The target is a TfoX/Sxy family protein from Chloroflexota.

Target sequence: MRGDLVKLRNIGAKSAAKLADIGVTSSSQLAEMGAVEAYRRLRSQRDVNIAMLWALQGALLDLPWYDLPPDIKQALLDELAEQPSAPDAQF

Starting antibody Fv, numbered sequentially along its heavy (H:) and light (L:) chains: VH: DVQLVESGGGLVQPGGSRKLSCAASGFTFSDHDMHWVRQAPEKGLEWVAYIRRDGSIKYYADTVKGRFTISRDNPKNTLFLQMTSLRSEDTAMYYCARLVPDDDIPYLLRLVWGAGTTVTVSS VL: DIQLTQSPASLAVSLGQRVTISCRASESVTEYGLSYLQWYQQKPGQPPKLLIYAASNLESGVPARFSGSGSGTDFSLNIHPVEEDDIAMYFCQQERNGRLTFGGGTKLEIK

Backbone model:
């Protein structure tokens, strides 16, 4: 199945290639993984900023990254905070 | 190769109406959200209206809400601004524009503009 | 809407001098270190040209004598050294929450 990521809002060719590196090559795979988990995986491999999280969720909602509603931004941040990598940190 | 060409401006009396058009070429028009932005003589720029690429969502500046309507005809690659109840403070150069995120860095935004069309509201 | 106030409204400087233009926002345009603020240059009869994005990042092809700084509500555009080609209008622009607003502009002239 050919990836259709570059047809999503906020996602260009370079961003699509970055998503492919984490195993996301289609819009359905991005939707299944969700924006927060995709952002975590991108962040673990490279220096991305919070605008990438907005962009990924906007891609799923067909909204420009800069027009993501504040309540959605807060929900994403709450989800990001709830999934710690705690076992590794002790050790 | 990318072009945005506005038309439909001119002189109009207060209370009058005017419909602006923007012809797009050199890109896939239906993939892009579009904006109208205006610049009054010797003043700064003012955002006027927004329309989603599929036309499903529209936003307006408070200064024009209820008087202006943005629309698009994607098969014809054309953006429109229907203006009614025009006032002297609506006198400006009107630009159609698109805000283009970078392929890699989404917060790098480029505002891509047409040449503009002038609307003059004078009694 | 977030209001952007620029100062000064105009200035004239000699070639080689430093210019600093201020942009103040009525509320923060910064979230988690990301500033939704750009600087544009507009020469007469031309559309605006992007100089600085996200407060401090230089657009490709823009000379290094332009720089931007600031966060929250206070931002600056710096030009040093000023060259004759810099005669233009400069304005800031923000897009936080999807509502584009622009500063009133600063006219730069060379003495």
């Amino acid at each position: 199945m050919r990836g259709d990521l570059v047809k999503l809002r906020n996602i260009g060719a370079k961003s699509a290639a970055k998503l492919a590196d984490i195993g996301v090559t289609s819009s359905s795979q991005l939707a299944e993984m969700g924006a927060v988990e995709a952002y975590r995986r991108l962040r673990s491999q490279r220096d991305v900023n919070i605008a990438m999280l907005w962009a990924l969720q906007g891609a799923l909602l067909d909204l420009p990254w800069y027009d993501l509603p504040p309540d959605i931004k807060q929900a994403l941040l709450d989800e990001l905070a709830e999934q710690p990598s705690a076992p590794d940190a002790q050790f | 190769d990318v072009q945005l060409v506005e038309s439909g401006g001119g002189l109009v009396q207060p209370g009058g109406s005017r419909k602006l058009s923007c012809a797009a070429s050199g890109f896939t028009f239906s993939d892009h959200d579009m904006h109208w932005v205006r610049q009054a003589p010797e003043k700064g720029l003012e955002w006027v209206a927004y329309i989603r690429r599929d036309g499903s969502i529209k936003y307006y500046a408070d200064t024009v809400k209820g008087r202006f309507t943005i629309s698009r005809d994607n098969p014809k690659n054309t953006l429109f601004l229907q203006m009614t109840s025009l006032r002297s403070e609506d006198t400006a150069m009107y630009y159609c524009a698109r805000l283009v995120p970078d392929d890699d860095i989404p917060y790098l935004l480029r505002l891509v503009w047409g040449a503009g069309t002038t609307v003059t509201v004078s009694s | 809407d977030i209001q952007l106030t620029q100062s000064p409204a105009s200035l004239a400087v000699s070639l080689g001098q430093r210019v600093t233009i201020s942009c103040r926002a009525s509320e923060s345009v910064t979230e988690y270190g990301l500033s939704y603020l750009q600087w544009y240059q507009q020469k007469p009869g031309q559309p605006p040209k992007l100089l600085i994005y996200a407060a401090s990042n230089l657009e490709s092809g823009v000379p290094a004598r332009f720089s931007g700084s600031g966060s929250g509500t206070d931002f600056s555009l710096n030009i040093h050294p000023v060259e004759e080609d810099d005669i233009a209008m400069y304005f800031c622009q923000q897009e936080r929450n999807g509502r584009l607003t622009f500063g009133g502009g600063t006219k730069l002239e060379i003495k």

All structures and binding effects here were computed, and none was tested in the lab.

## Round 1: Both chains

The first variant had asparagine in place of H:Leu99, tryptophan in place of L:Tyr32 and phenylalanine in place of L:Asn97. H:Leu99 had packed against the target's Tyr66 and L:Tyr32 against its Leu77, while L:Asn97 bonded backbone to backbone with Tyr66.

The substitutions were predicted to reduce affinity, so the starting antibody remained the working design. No reliable pose emerged to explain why.

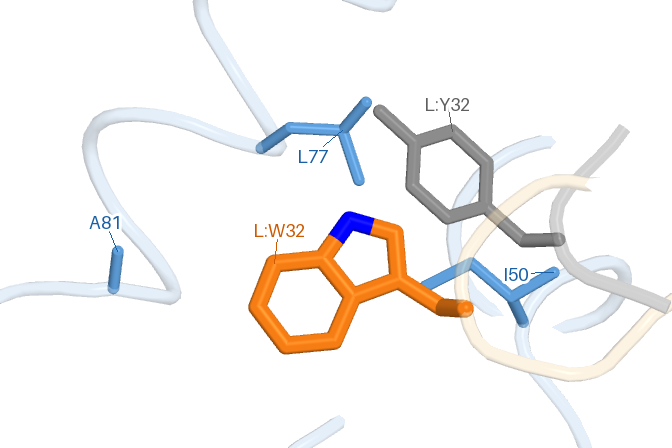
Tryptophan (orange) in place of L:Tyr32 (gray), with target Ile50, Leu77 and Ala81 in blue. Dashes in these pictures mark polar contacts in a single prediction; a bond that most other predictions lack is treated as absent in the text.

## Round 2: Two aspartates and a leucine

Next came glutamine in place of H:Asp33, valine in place of H:Asp103 and methionine in place of H:Leu109. Respectively, these had formed a salt bridge with target Arg9, contacted Gly12 and Ser15, and rested on Trp65 and Tyr66.

The model indicated impaired binding. Losing the salt bridge may have contributed, but the pose was too uncertain to tell.

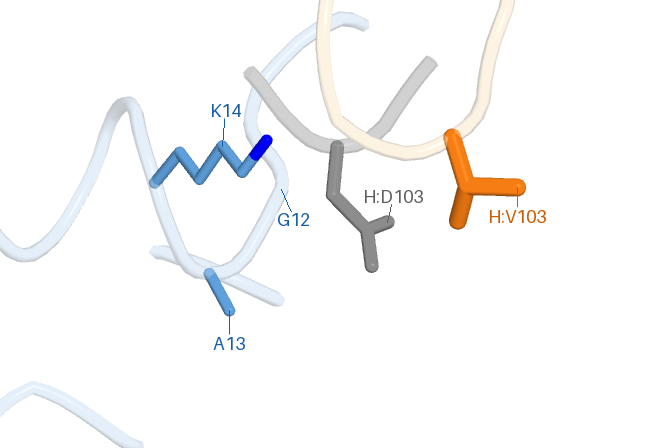
Valine in place of H:Asp103, with target Gly12, Ala13 and Lys14.

## Round 3: A ring and a charge reversal

This round put phenylalanine in place of H:Pro106 and arginine in place of L:Glu31. The proline had touched target Met52, Ala55 and Trp65, and the glutamate had paired with Lys73.

The predicted interaction was greatly weakened. No dependable pose was found, so repulsion between arginine and Lys73 was only a plausible cause.

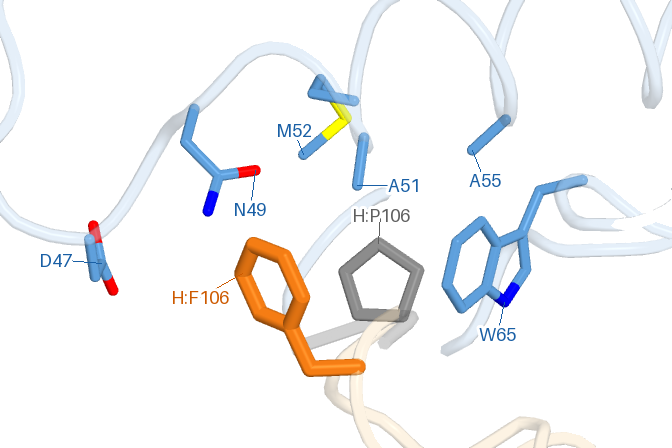
Phenylalanine in place of H:Pro106, with target Met52, Ala55 and Trp65.

## Round 4: Two CDR-H3 positions

Tyrosine went in place of H:Pro101 and aspartate in place of H:Ile105. Neither old residue had touched the target consistently.

This variant was a stronger predicted binder and became the working design. H:Tyr101 packed against target Trp65 and Tyr66, and H:Asp105 formed a salt bridge with Lys18. The pose shifted, pairing H:Arg52 with target Asp67 and costing H:Pro106 its earlier contacts. Aromatic packing and charge pairing could each have helped.

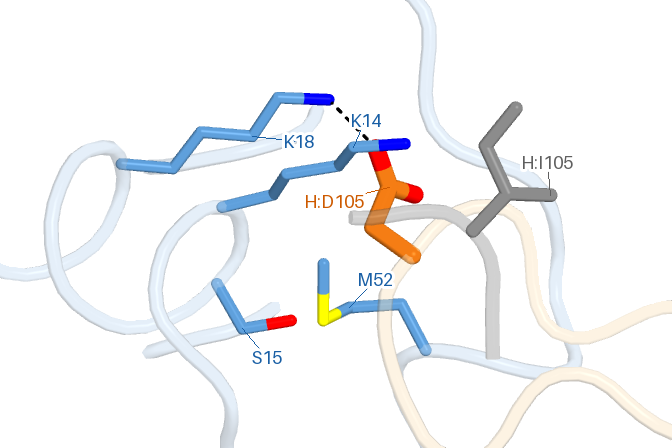
Aspartate in place of H:Ile105, with target Lys14, Ser15, Lys18 and Met52.

## Round 5: Neighboring acids and CDR-L1

The substitutions were leucine in place of H:Asp103, glutamate in place of H:Asp104 and proline in place of L:Tyr32. The originals had, in order, grazed target Asn10 through Gly12, leaned on Lys14, and covered Ile50 and Leu77.

Predicted binding dropped. Leucine touched Asn10, glutamate bonded to the backbone of Ala13 and Lys14, and proline held Ile50 but not Leu77. That lost hydrophobic contact may have outweighed the new bonds.

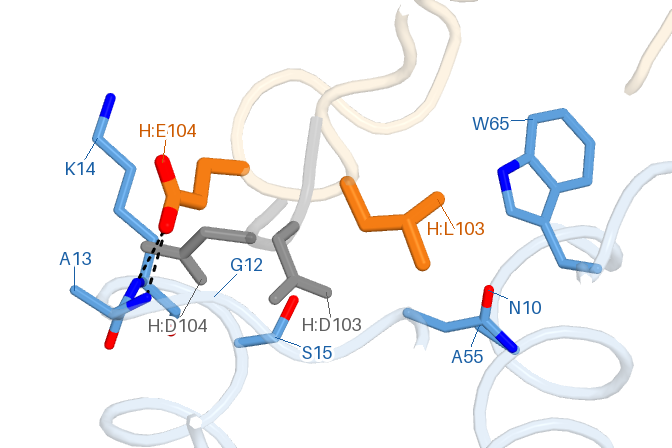
Glutamate in place of H:Asp104 and leucine in place of H:Asp103 near target Asn10 and Lys14, with the old binder overlaid on the new pose.

## Round 6: Three leucines

This variant carried glycine in place of H:Leu108, proline in place of H:Leu109 and valine in place of L:Leu34. The first leucine had brushed target Trp65, the second had packed against Trp65 and Tyr66, and the third against Asn49 through Ala51.

The set was computed to be strongly affinity-reducing, and gave no trustworthy pose. Flexible glycine beside constrained proline may have distorted the loop.

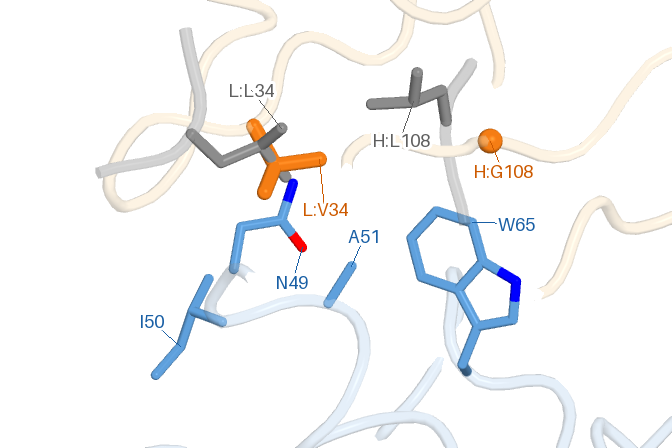
Valine in place of L:Leu34 and glycine in place of H:Leu108, with target Ile50, Ala51 and Trp65.

## Round 7: Along CDR-H3

Glutamine went in place of H:Pro106, threonine in place of H:Leu108 and tyrosine in place of H:Leu109. The first two had only skimmed target Asn49 and Trp65, respectively, while H:Leu109 lay against Trp65 and Tyr66.

Modeling showed improved binding, making this the working design. Glutamine bonded to the target's Asp47 backbone and touched Asn49, while threonine and tyrosine kept their predecessors' contacts. H:Asp103 gained a backbone bond with target Ser15. The added hydrogen bonds or the broader ring might explain the gain.

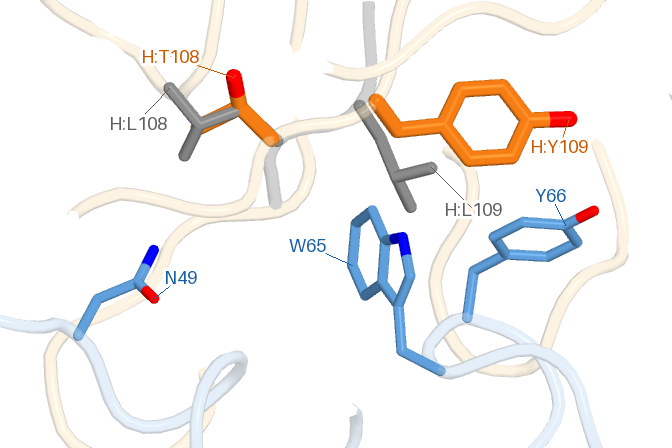
Tyrosine in place of H:Leu109 and threonine in place of H:Leu108, with target Asn49, Trp65 and Tyr66.

## Round 8: Three loops

Next were lysine in place of H:Arg52, leucine in place of H:Asp103 and threonine in place of L:Tyr32. Arginine had contacted target Pro64 and Asp67, aspartate had hydrogen-bonded to the backbone of Gly12 through Ser15, and tyrosine had covered Ile50 and Leu77.

The modeled interaction was much weaker. Lysine paired with Asp62 instead, leucine moved to Asn10 and Trp65, and threonine kept only Ile50. Aspartate suits the exposed backbone amides where a helix begins, as one does at target Ala13, so its removal was a likely cost.

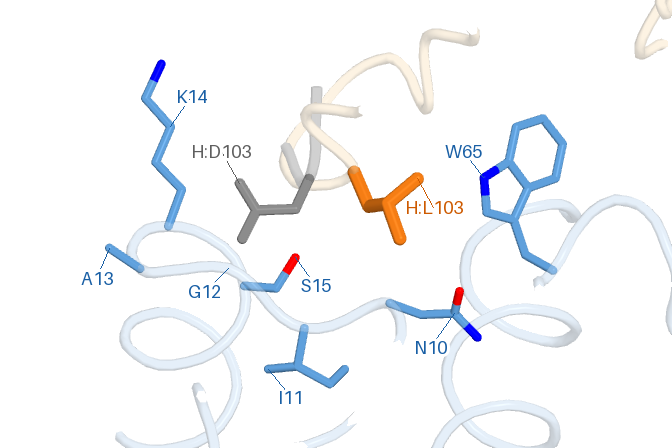
Leucine in place of H:Asp103, with target Asn10 through Ser15 and Trp65.

## Round 9: Hydrophobic side chains

This round tried isoleucine in place of H:Tyr101, tryptophan in place of H:Asp103 and valine in place of H:Gln106. Tyrosine had touched target Asn10, Trp65 and Tyr66, aspartate had capped the helix, and glutamine had bonded to Asp47.

The variant was a far weaker predicted binder than the working design. Isoleucine reached only Asn10, tryptophan settled against Ser15, Met52 and Ala55, and valine grazed Asn49. The new packing apparently could not replace the lost hydrogen bonds and aromatic contacts.

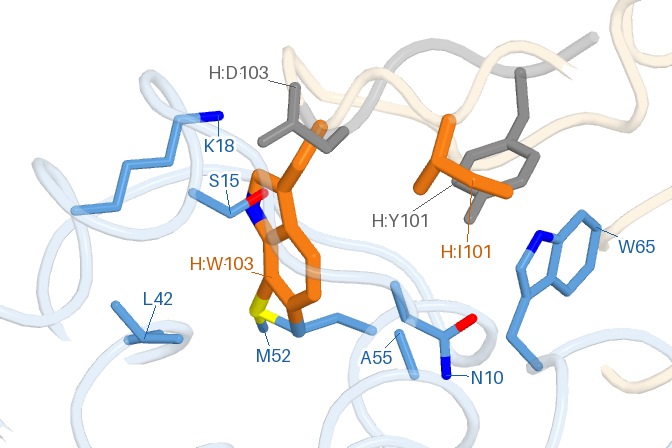
Tryptophan in place of H:Asp103 and isoleucine in place of H:Tyr101, with target Asn10, Ser15, Met52 and Trp65.

## Round 10: Aliphatic side chains

Isoleucine went in place of H:Leu99, leucine in place of H:Tyr107 and valine in place of L:Tyr36. H:Leu99 had touched target Tyr66, and L:Tyr36 had bonded to Trp54. H:Tyr107 had bonded to Asn10, Ser15 and Asn49 while packing against Ala51, Met52, Ala55 and Trp65.

Predicted binding rose, and this became the working design. Isoleucine kept Tyr66, leucine kept Asn49, Ala51 and Trp65, and valine made no lasting contact. The H:Asp103 backbone traded a bond with target Ser15 for one with Lys18. With so much lost, the contacts did not explain the gain.

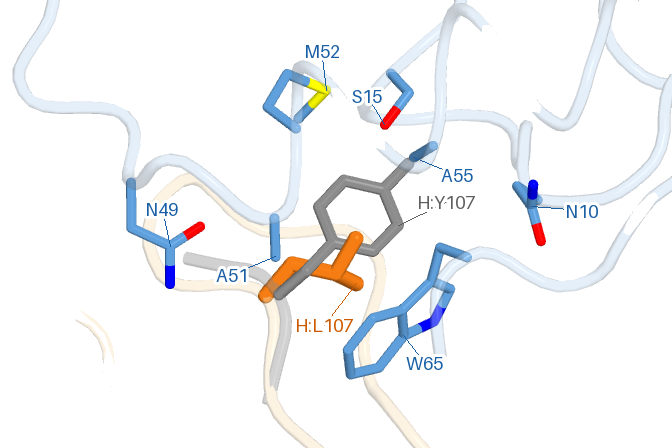
Leucine in place of H:Tyr107, with target Asn49, Ala51, Met52 and Trp65.

## Round 11: Serine, proline and methionine

The substitutions were serine in place of H:Asp105, proline in place of H:Leu107 and methionine in place of L:Tyr32. Aspartate had bridged target Lys18 and Arg46, both heavy-chain residues had bonded to Asn49 through their backbones, and tyrosine had covered Ile50 and Leu77.

The prediction classed these as affinity-reducing. Methionine kept tyrosine's partners and proline added packing, but serine offered only a backbone bond to Lys18. Losing the salt bridges and Asn49 bonds probably hurt.

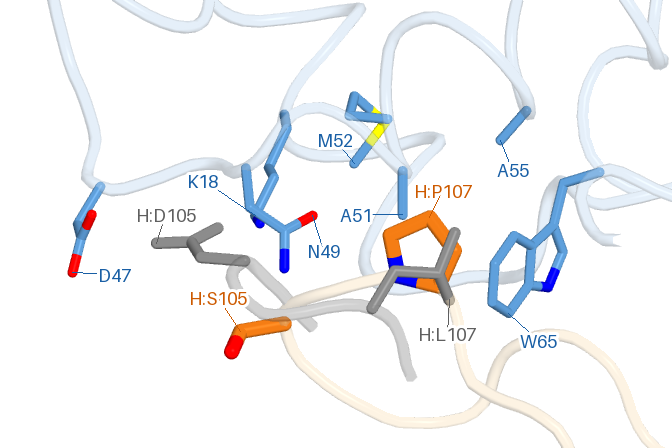
Proline in place of H:Leu107 and serine in place of H:Asp105, with target Lys18, Asn49 and Trp65.

## Round 12: Neutral side chains

Valine went in place of H:Asp104, which had brushed target Lys18 and Met52, and glutamine in place of H:Asp105, the partner of Lys18 and Arg46.

The model reported poorer binding. In a shifted pose, valine packed against Ala51, Met52, Ala55 and Trp65, while glutamine touched Lys18 and bonded to the Asp47 backbone. As with serine, the missing charge at H:105 was a likely factor.

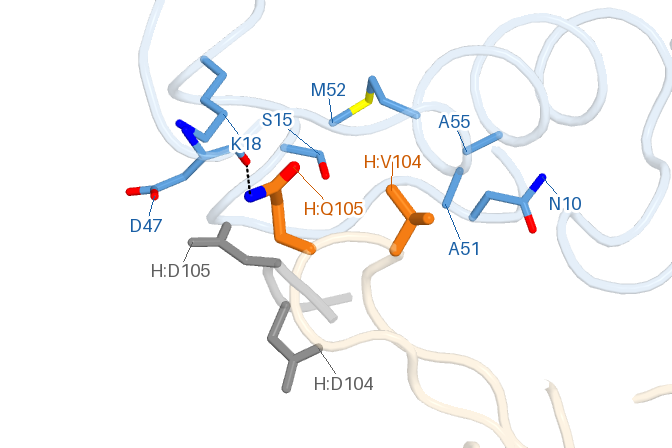
Glutamine in place of H:Asp105 and valine in place of H:Asp104 near target Lys18 and Met52, with the old binder overlaid on the new pose.

## Round 13: Prolines and an arginine

This variant had proline in place of both H:Tyr101 and H:Gln106, and arginine in place of H:Leu107. Tyrosine had contacted target Trp65 and Tyr66, glutamine Asp47, and leucine Asn49, Ala51 and Trp65.

The computed interaction was sharply weakened. H:Pro106 found packing around target Met52, but H:Pro101 had no steady partner and arginine only grazed leucine's. Poorer coverage of the aromatic patch probably contributed.

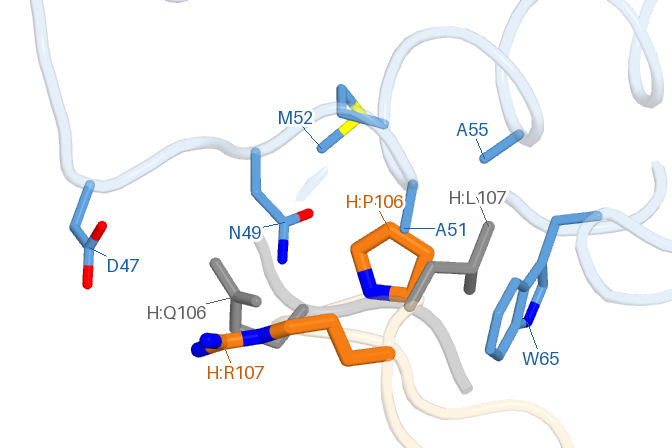
Proline in place of H:Gln106 and arginine in place of H:Leu107 near target Ala51 and Trp65, with the old binder overlaid on the new pose.

## Round 14: Two tryptophans

Tryptophan went in place of both H:Leu107, which had contacted target Asn49, Ala51 and Trp65, and L:Tyr32, which had covered Ile50 and Leu77.

This variant was expected to bind far more weakly than the working design. H:Trp107 retained only Asn49, and L:Trp32 only Leu77. The larger rings touched less, suggesting a poor fit at one or both sites.

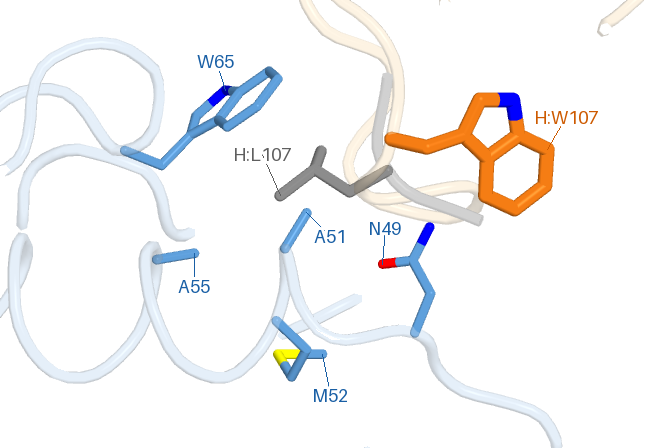
Tryptophan in place of H:Leu107, with target Asn49, Ala51 and Trp65.

## Round 15: Redistributed charge

This round put threonine in place of H:Asp33, glutamine in place of H:Asp104 and glutamate in place of H:Gln106. H:Asp33 had engaged target Arg9 and Tyr66, H:Asp104 had skimmed Lys18 and Met52, and H:Gln106 had bonded to the Asp47 backbone.

Predicted binding fell steeply, and no reliable pose emerged. Losing the Arg9 salt bridge or bringing an acid near Asp47 were possible causes.

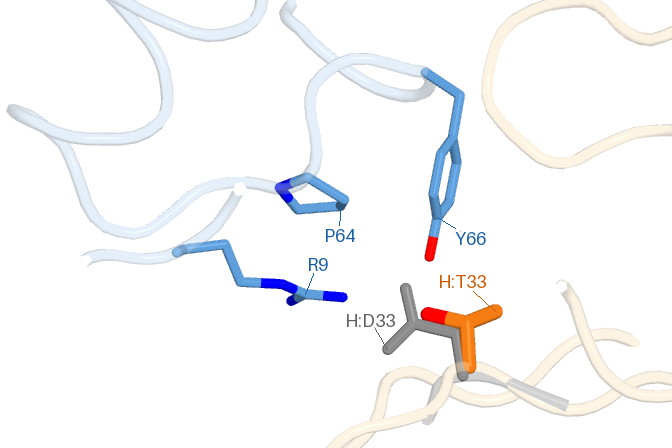
Threonine in place of H:Asp33 near target Arg9, Pro64 and Tyr66, with the variant overlaid on the earlier pose.

## What the predictions favored

The best design came from round 10 and also carried the substitutions of rounds 4 and 7. It was predicted to bind far better than the start, with moderate confidence in its interface.

Final sequence: VH: DVQLVESGGGLVQPGGSRKLSCAASGFTFSDHDMHWVRQAPEKGLEWVAYIRRDGSIKYYADTVKGRFTISRDNPKNTLFLQMTSLRSEDTAMYYCARIVYDDDDQLTYRLVWGAGTTVTVSS VL: DIQLTQSPASLAVSLGQRVTISCRASESVTEYGLSVLQWYQQKPGQPPKLLIYAASNLESGVPARFSGSGSGTDFSLNIHPVEEDDIAMYFCQQERNGRLTFGGGTKLEIK

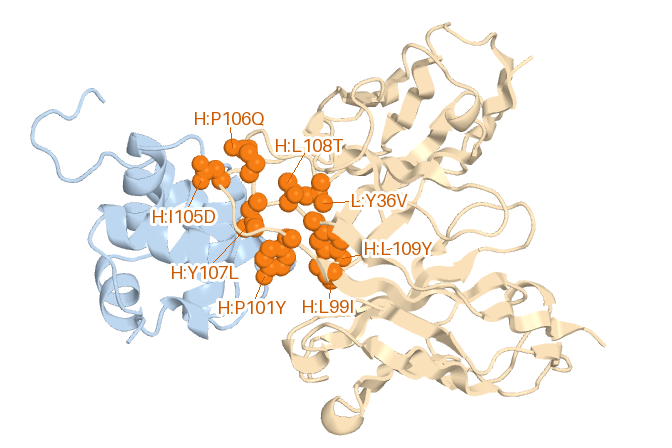
The final complex, with the target pale blue, the binder pale orange and side chains that differ from the start as orange spheres.

Substitutions always came in groups, so preferences at single positions remained inferences. The predictions favored covering the target's Trp65 and Tyr66 with aromatics at H:101 and H:109 and aliphatic side chains at H:99 and H:107. Nearby, L:Tyr32 and L:Leu34 covered the hydrophobic surface around target Ile50.

Around that core, they favored matched polar groups: aspartate at H:103 for the start of the target's helix, aspartate at H:105 for its Lys18 and Arg46, and glutamine at H:106 for its Asp47 backbone. H:Asp33, H:Arg52, H:Arg53 and L:Glu31 supplied salt bridges to target Arg9, Asp67, Asp62 and Lys73, respectively.

The changes to avoid, seen only in variants with weaker predicted binding, were removing the acids at H:33, H:103 or H:105, replacing L:Tyr32, and putting proline, arginine or tryptophan at H:107.